The surface this nanobody is modelled to cover is a patch of strands and loops near the C-terminal end of the target, a Streptomyces pectinesterase (the sequence may be one domain of it).

Target sequence: MSRQVLTVCPEGTEGFRTIGEALARARSGAVISVRPGIYEENLVVATRVTIVAEQARGTVEIRPRRGSVLTLKADAVMLTDLVLRGRDEELPAVDAARGQVAMDGCEVSGASWAAVLARDAGSLAMRDCRVAHG

Starting nanobody: QVQLQESGGGLVQPGGSLRLSCTASESLSNFYRMGWYRQISGKERELVARIYIDTSNLDYSDSVKGRFTITRDNTKNTVYLQMNSLKRGDTAVYYCNAIHRRGLIHTEIWGQGTQVTVSS

Computed backbone of the complex, before any changes:
Amino acid sequence: MSRQVLTVCPEGTEGFRTIGEALARARSGAVISVRPGIYEENLVVATRVTIVAEQARGTVEIRPRRGSVLTLKADAVMLTDLVLRGRDEELPAVDAARGQVAMDGCEVSGASWAAVLARDAGSLAMRDCRVAHG
Amino acid sequence: QVQLQESGGGLVQPGGSLRLSCTASESLSNFYRMGWYRQISGKERELVARIYIDTSNLDYSDSVKGRFTITRDNTKNTVYLQMNSLKRGDTAVYYCNAIHRRGLIHTEIWGQGTQVTVSS
């Protein structure tokens, strides 16, 4: 069975305008292919998906004004070649609340006491990532 | 893998006292924050008391201020919750909670829980 691929384009000329819209339509195992841009979104993931920069590492930045950049509530998420910029002074940029957050080639920064948090029911797998305080 | 060992729960009459202990498998200096939450039957887990390791700042929920005291012993890697003037409404499962830190990557850890029952 071929994997569902959902394209995200900030101009809205193809696929979805936001990553959140694509997440709402994603079936388990979907790949969300994100075109270059700055996305001011809080991502909440409860279904197994991969979110990947379509073109090159560092060209996709997810940068909400408040809240965590990504919260995993169930199952797993794979993040590839993304820039995640948390700006909330109280919440982590990445919150693995339940399930596994796997990151490859990502840059994560946060403005709070933690950039990345794994809660009791959560876990992290990181490869070739940079974690910094913003 | 970091572990938390809780002890000190039990049955006590209204007005009585109990002391809970939470011992970490590592030095307390490896933690950002430690404390207790409780779960009253049918309700969500709620903060009781916590201590921020580096600053020694304390938080208490309003419902326990003046009755409960959180302290620590760094030589035993242990945090204590002294519970005085216990009320029937304090009946709950009490969980030790800790935030272990390694740079900017933090891990939340929960103990297994210990029952405190306030009943005559």

Every structure and every effect on binding described here comes from a computational prediction, not a measurement. Residues are numbered sequentially along each chain, not by an antibody scheme. Each step makes its replacements in the binder, working from the best design so far.

## Step 1: Y to L at position 32

Y32 in CDR1 trades its aromatic ring for an aliphatic side chain. The starting design cannot be placed reliably on the target, so the tyrosine's contacts are unknown. The replacement is predicted to be deleterious. The variant has no dependable placement either, and Y32 stays.

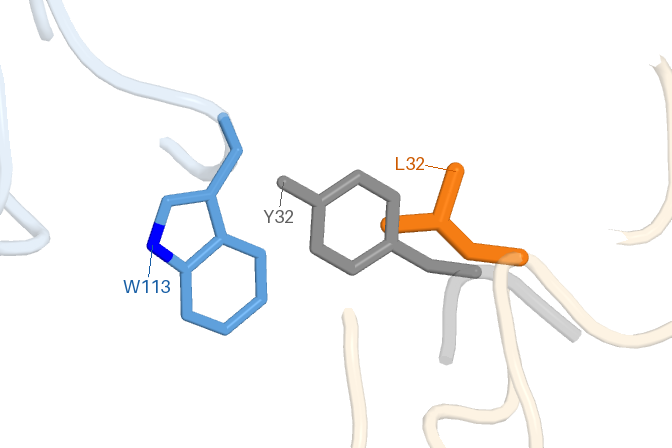
Y to L at position 32 with target W113, showing the old side chain in gray, the new one in orange and the target residue in blue. Each close-up shows one of several predicted models, with close polar atoms joined by dashes; a bond that most other predictions lack is treated as absent in the text.

## Step 2: H to F at position 106

In CDR3, the polar ring of H106, whose partners are likewise unknown, becomes a hydrophobic one. Predicted binding is essentially unchanged. The complex remains uncertain, and the histidine is kept.

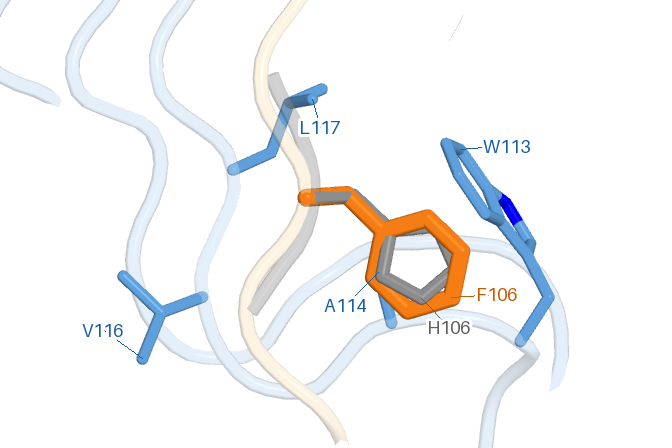
H to F at position 106, with target W113, A114, V116 and L117.

## Step 3: L to H at position 104

A polar ring takes the place of hydrophobic L104 in CDR3. This is predicted to impair binding. The position may prefer a nonpolar side chain, though neither design offers a trustworthy structure to show why.

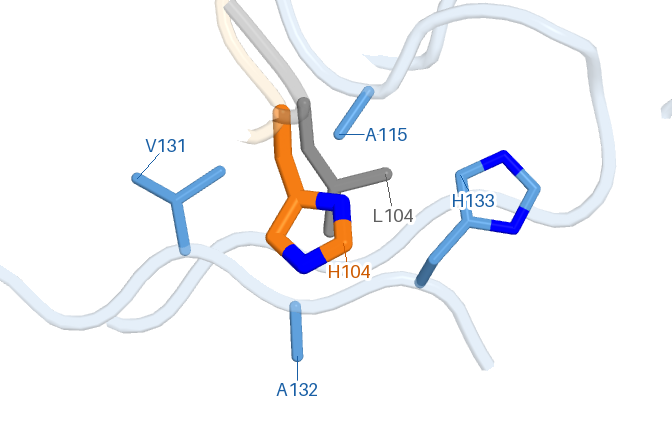
L to H at position 104, with target A115, V131, A132 and H133.

## Step 4: Y to K at position 32

Y32 now gives way to flexible, positively charged lysine. Predicted binding is weaker. There are still no reliable contacts, but a charged chain appears no more able than leucine to stand in for tyrosine.

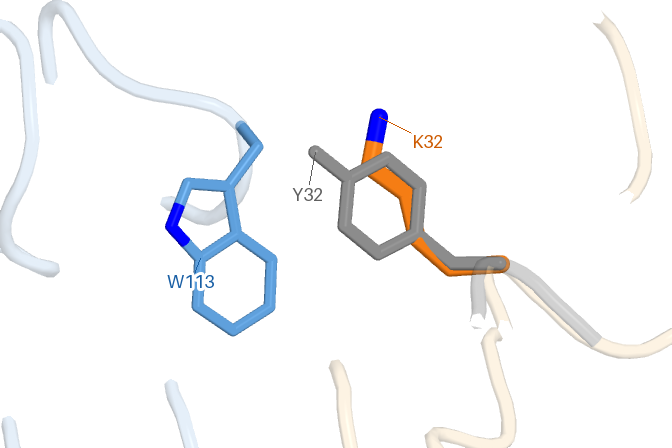
Y to K at position 32, with target W113.

## Step 5: E to A at position 108

Alanine removes the negative charge and most of the side chain of E108 in CDR3. Predicted binding is reduced, and with both complexes unresolved, the cause is unclear.

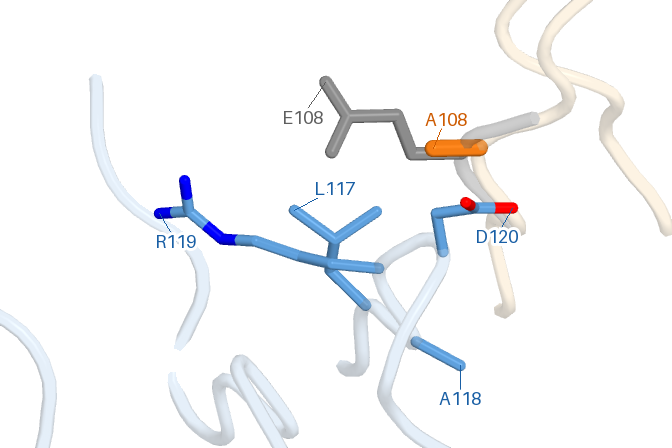
E to A at position 108, with target L117 through D120.

## Step 6: E to R at position 108

Arginine reverses the charge of E108 while keeping a long side chain. The replacement is predicted to be deleterious, again with no contacts to explain it.

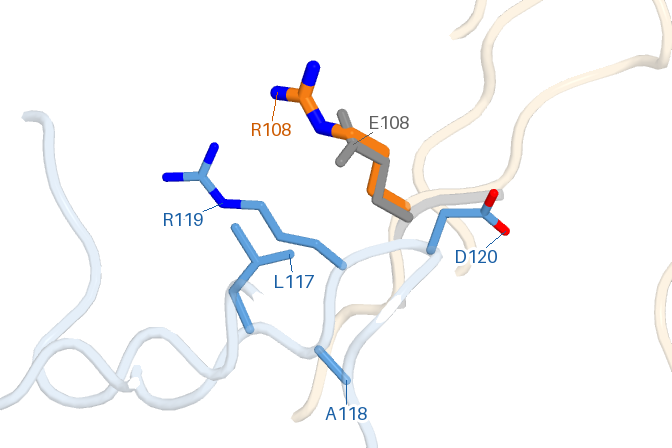
E to R at position 108, with target L117 through D120.

## Step 7: Y to W at position 32 and I to V at position 99

The ring at position 32 grows, while I99 in CDR3 loses a methyl group. Together, the replacements are predicted to impair binding. Their effects cannot be separated, and the starting sequence remains the best design so far.

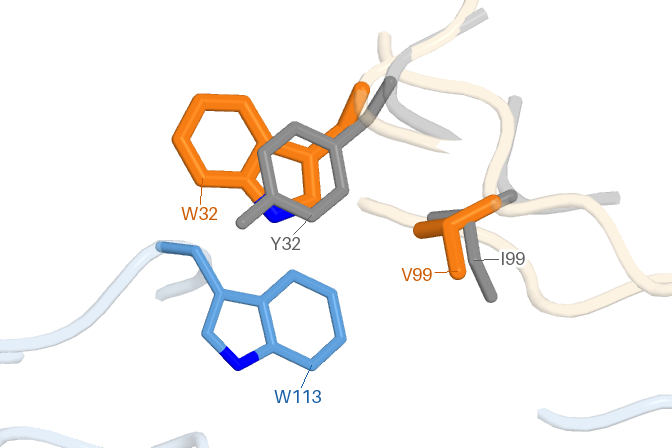
Y to W at position 32 and I to V at position 99, with target W113.

## Step 8: I to F at position 105

Branched I105 in CDR3 becomes a larger, aromatic residue. Predicted binding is weaker. The placement is still uncertain, but the result suggests that being hydrophobic is not enough here.

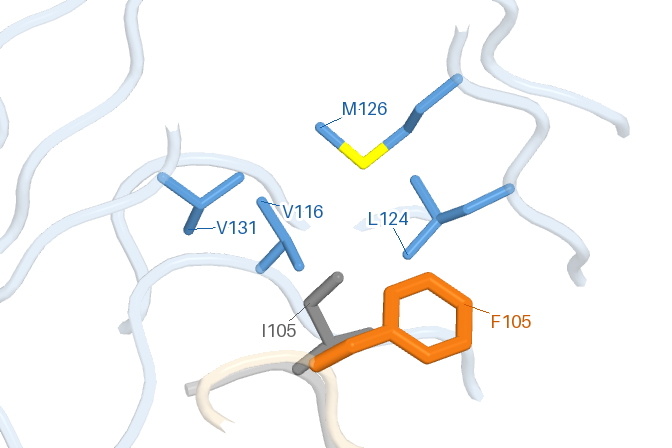
I to F at position 105, with target V116, L124, M126 and V131.

## Step 9: E to V at position 108

Small, β-branched valine replaces E108, which still has no assignable partners. This is predicted to improve binding, and the variant becomes the best design so far.

The binder now has a well-defined position: V108 forms a backbone-to-backbone hydrogen bond with target A118 and rests against target R119. Valine favors an extended backbone more than glutamate, alanine or arginine does, which may help CDR3 pair with the target strand.

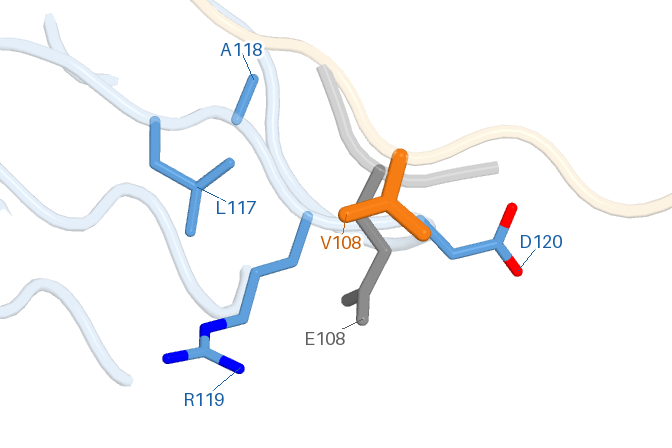
E to V at position 108, with target L117 through D120.

## Step 10: I to F at position 99

With V108 in place, I99 lies against target W113, and it is now replaced by phenylalanine. The change is predicted to be beneficial, so F99 is carried forward with V108.

F99 also meets W113, and its flat ring probably suits the broad tryptophan surface better. Nearby contacts shift as well: binder I105 gains target V116 and V131, while binder L104 gives up V131.

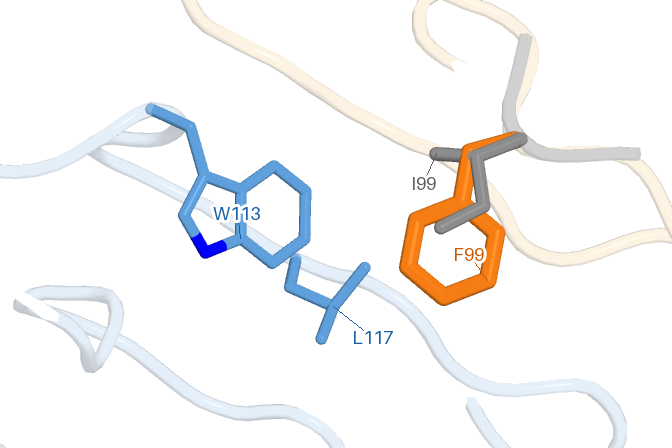
I to F at position 99, with target W113 and L117.

## Step 11: L to F at position 104

L104 hydrogen-bonds through its backbone to the backbones of target A115 and V116, and nestles against A115, A132 and H133. With phenylalanine in its place, predicted binding is far weaker. The binder no longer docks reliably, perhaps because the rigid ring does not fit the space that leucine fills.

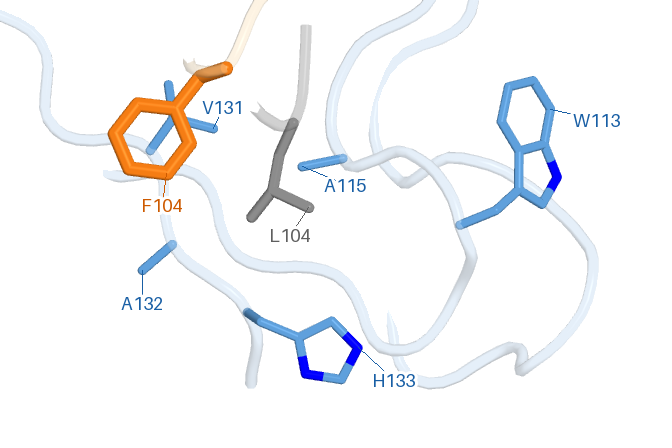
L to F at position 104, overlaid on the earlier design's pose, with target W113, A115, V131, A132 and H133.

## Step 12: V to I at position 108

V108, which bonds to the backbone of target A118 and touches R119, grows by one carbon to isoleucine. This is predicted to impair binding severely, and the complex becomes uncertain. Isoleucine also favors strands, so backbone preference alone cannot explain this position. Crowding is possible, but the contacts do not account for so large an effect.

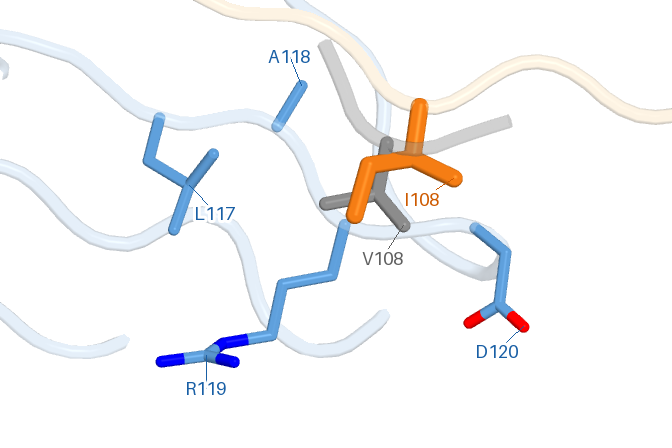
V to I at position 108, with target L117 through D120.

## Step 13: I to A at position 105

I105 sits in a hydrophobic cluster formed by target V116, M126 and V131. Trimming it to alanine is predicted to be strongly deleterious. No dependable placement remains, plausibly because a methyl group cannot reach the cluster. Taken with the earlier phenylalanine, this suggests that a medium-sized side chain fits best.

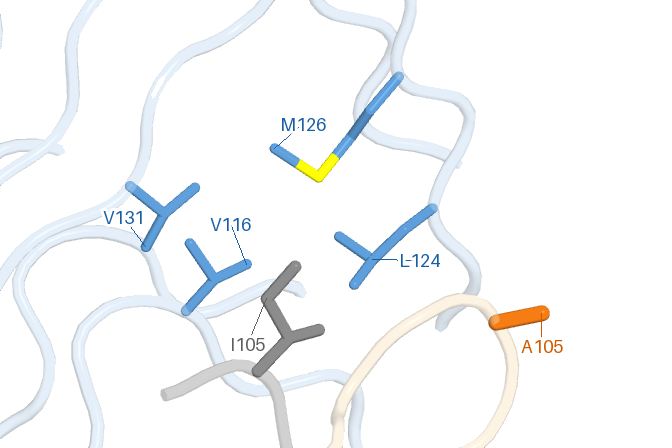
I to A at position 105, overlaid on the earlier design's pose, with target V116, L124, M126 and V131.

## Step 14: L to I at position 104

Isoleucine keeps the size of L104, which lies against target A115, A132 and H133, but moves the branch closer to the backbone. Predicted binding is greatly reduced, and the binder's position is no longer clear. Since histidine and phenylalanine also fared poorly, leucine's particular shape seems to matter. The design from step 10 remains the best so far.

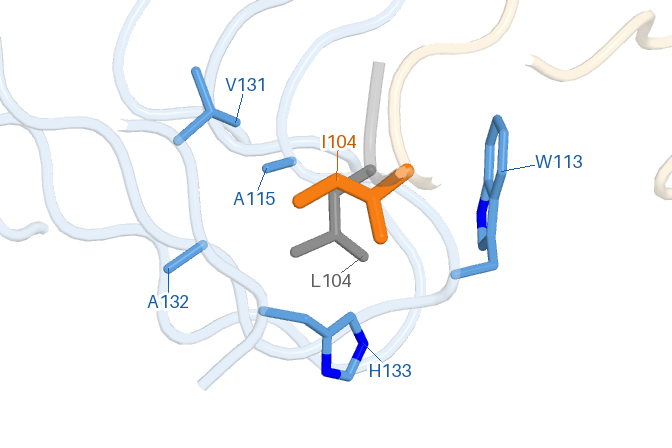
L to I at position 104, with target W113, A115, V131, A132 and H133.

## Step 15: H to V at position 106 and V to E at position 108

H106 becomes valine, and V108 returns to glutamate. Beforehand, H106 hydrogen-bonds to the backbone of target W113, touches W113 and A114, and pairs its own backbone with V116 and A118. V108 contacts target A118 and R119. Predicted binding is much stronger, and this becomes the best design so far.

V106 loses the hydrogen bond to W113, keeps the other contacts and adds target L117. E108 retains the backbone bond to A118 and the contact with R119, while binder I105 loses target V116. Valine may suit position 106 by combining a strand-favoring shape with compact hydrophobic packing, whereas phenylalanine was neutral in the starting design. Glutamate may complement the positive charge of R119, although no salt bridge is modelled.

Neither replacement is tested alone here, so the credit belongs to the pair. Valine outperformed glutamate in step 9, so E108 could be either a help in this new setting or a cost that is outweighed.

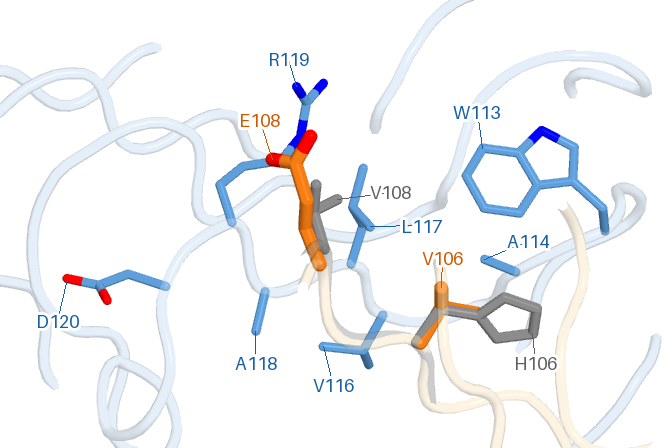
H to V at position 106 and V to E at position 108, with target W113, A114 and V116 through D120.

## Step 16: Y to E at position 32

Y32, now seen resting against target W113, is replaced by glutamate. Predicted binding is reduced, and the tyrosine stays. E32 still touches W113, but binder L104 loses its packing against target A115. A charged carboxylate is probably a poorer partner for tryptophan than the tyrosine ring.

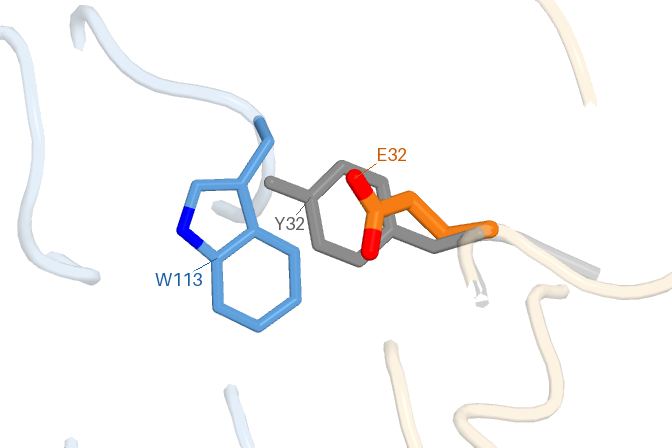
Y to E at position 32, with target W113.

## What the predictions favor

The best design overall comes from step 15, and its predicted binding is far stronger than that of the start, with a confidently modelled interface. Its net replacements are I to F at position 99 and H to V at position 106.

Final nanobody: QVQLQESGGGLVQPGGSLRLSCTASESLSNFYRMGWYRQISGKERELVARIYIDTSNLDYSDSVKGRFTITRDNTKNTVYLQMNSLKRGDTAVYYCNAFHRRGLIVTEIWGQGTQVTVSS

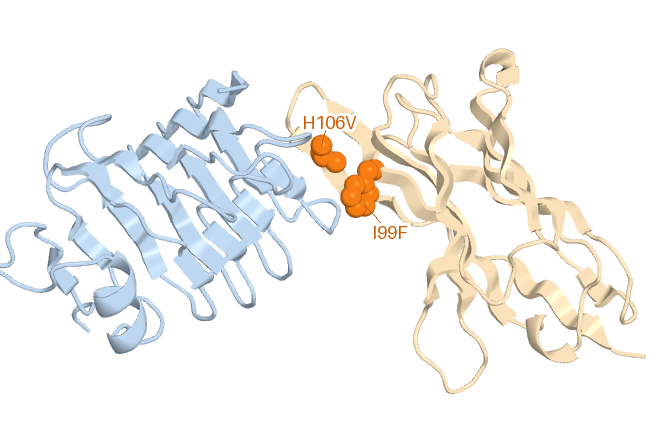
The final complex, with the target in pale blue, the binder in pale orange and the side chains that differ from the start as orange spheres.

The predictions favor a CDR3 that runs alongside target A115 to A118, pairing backbone to backbone through binder positions 104, 106 and 108. They also favor surrounding target W113 with binder Y32, F99 and V106, the last two of which also reach target L117.

Side-chain shape appears to matter throughout. Position 104 prefers leucine to histidine, phenylalanine or even isoleucine. Position 105 prefers isoleucine, resting on target V131, to alanine or phenylalanine. Position 32 prefers tyrosine to leucine or a charged residue. Position 108 accepts valine or, alongside F99 and V106, glutamate, while alanine, arginine and isoleucine are disfavored where tried. The changes most worth avoiding, by predicted binding, are reshaping L104, shrinking I105 and placing isoleucine at 108.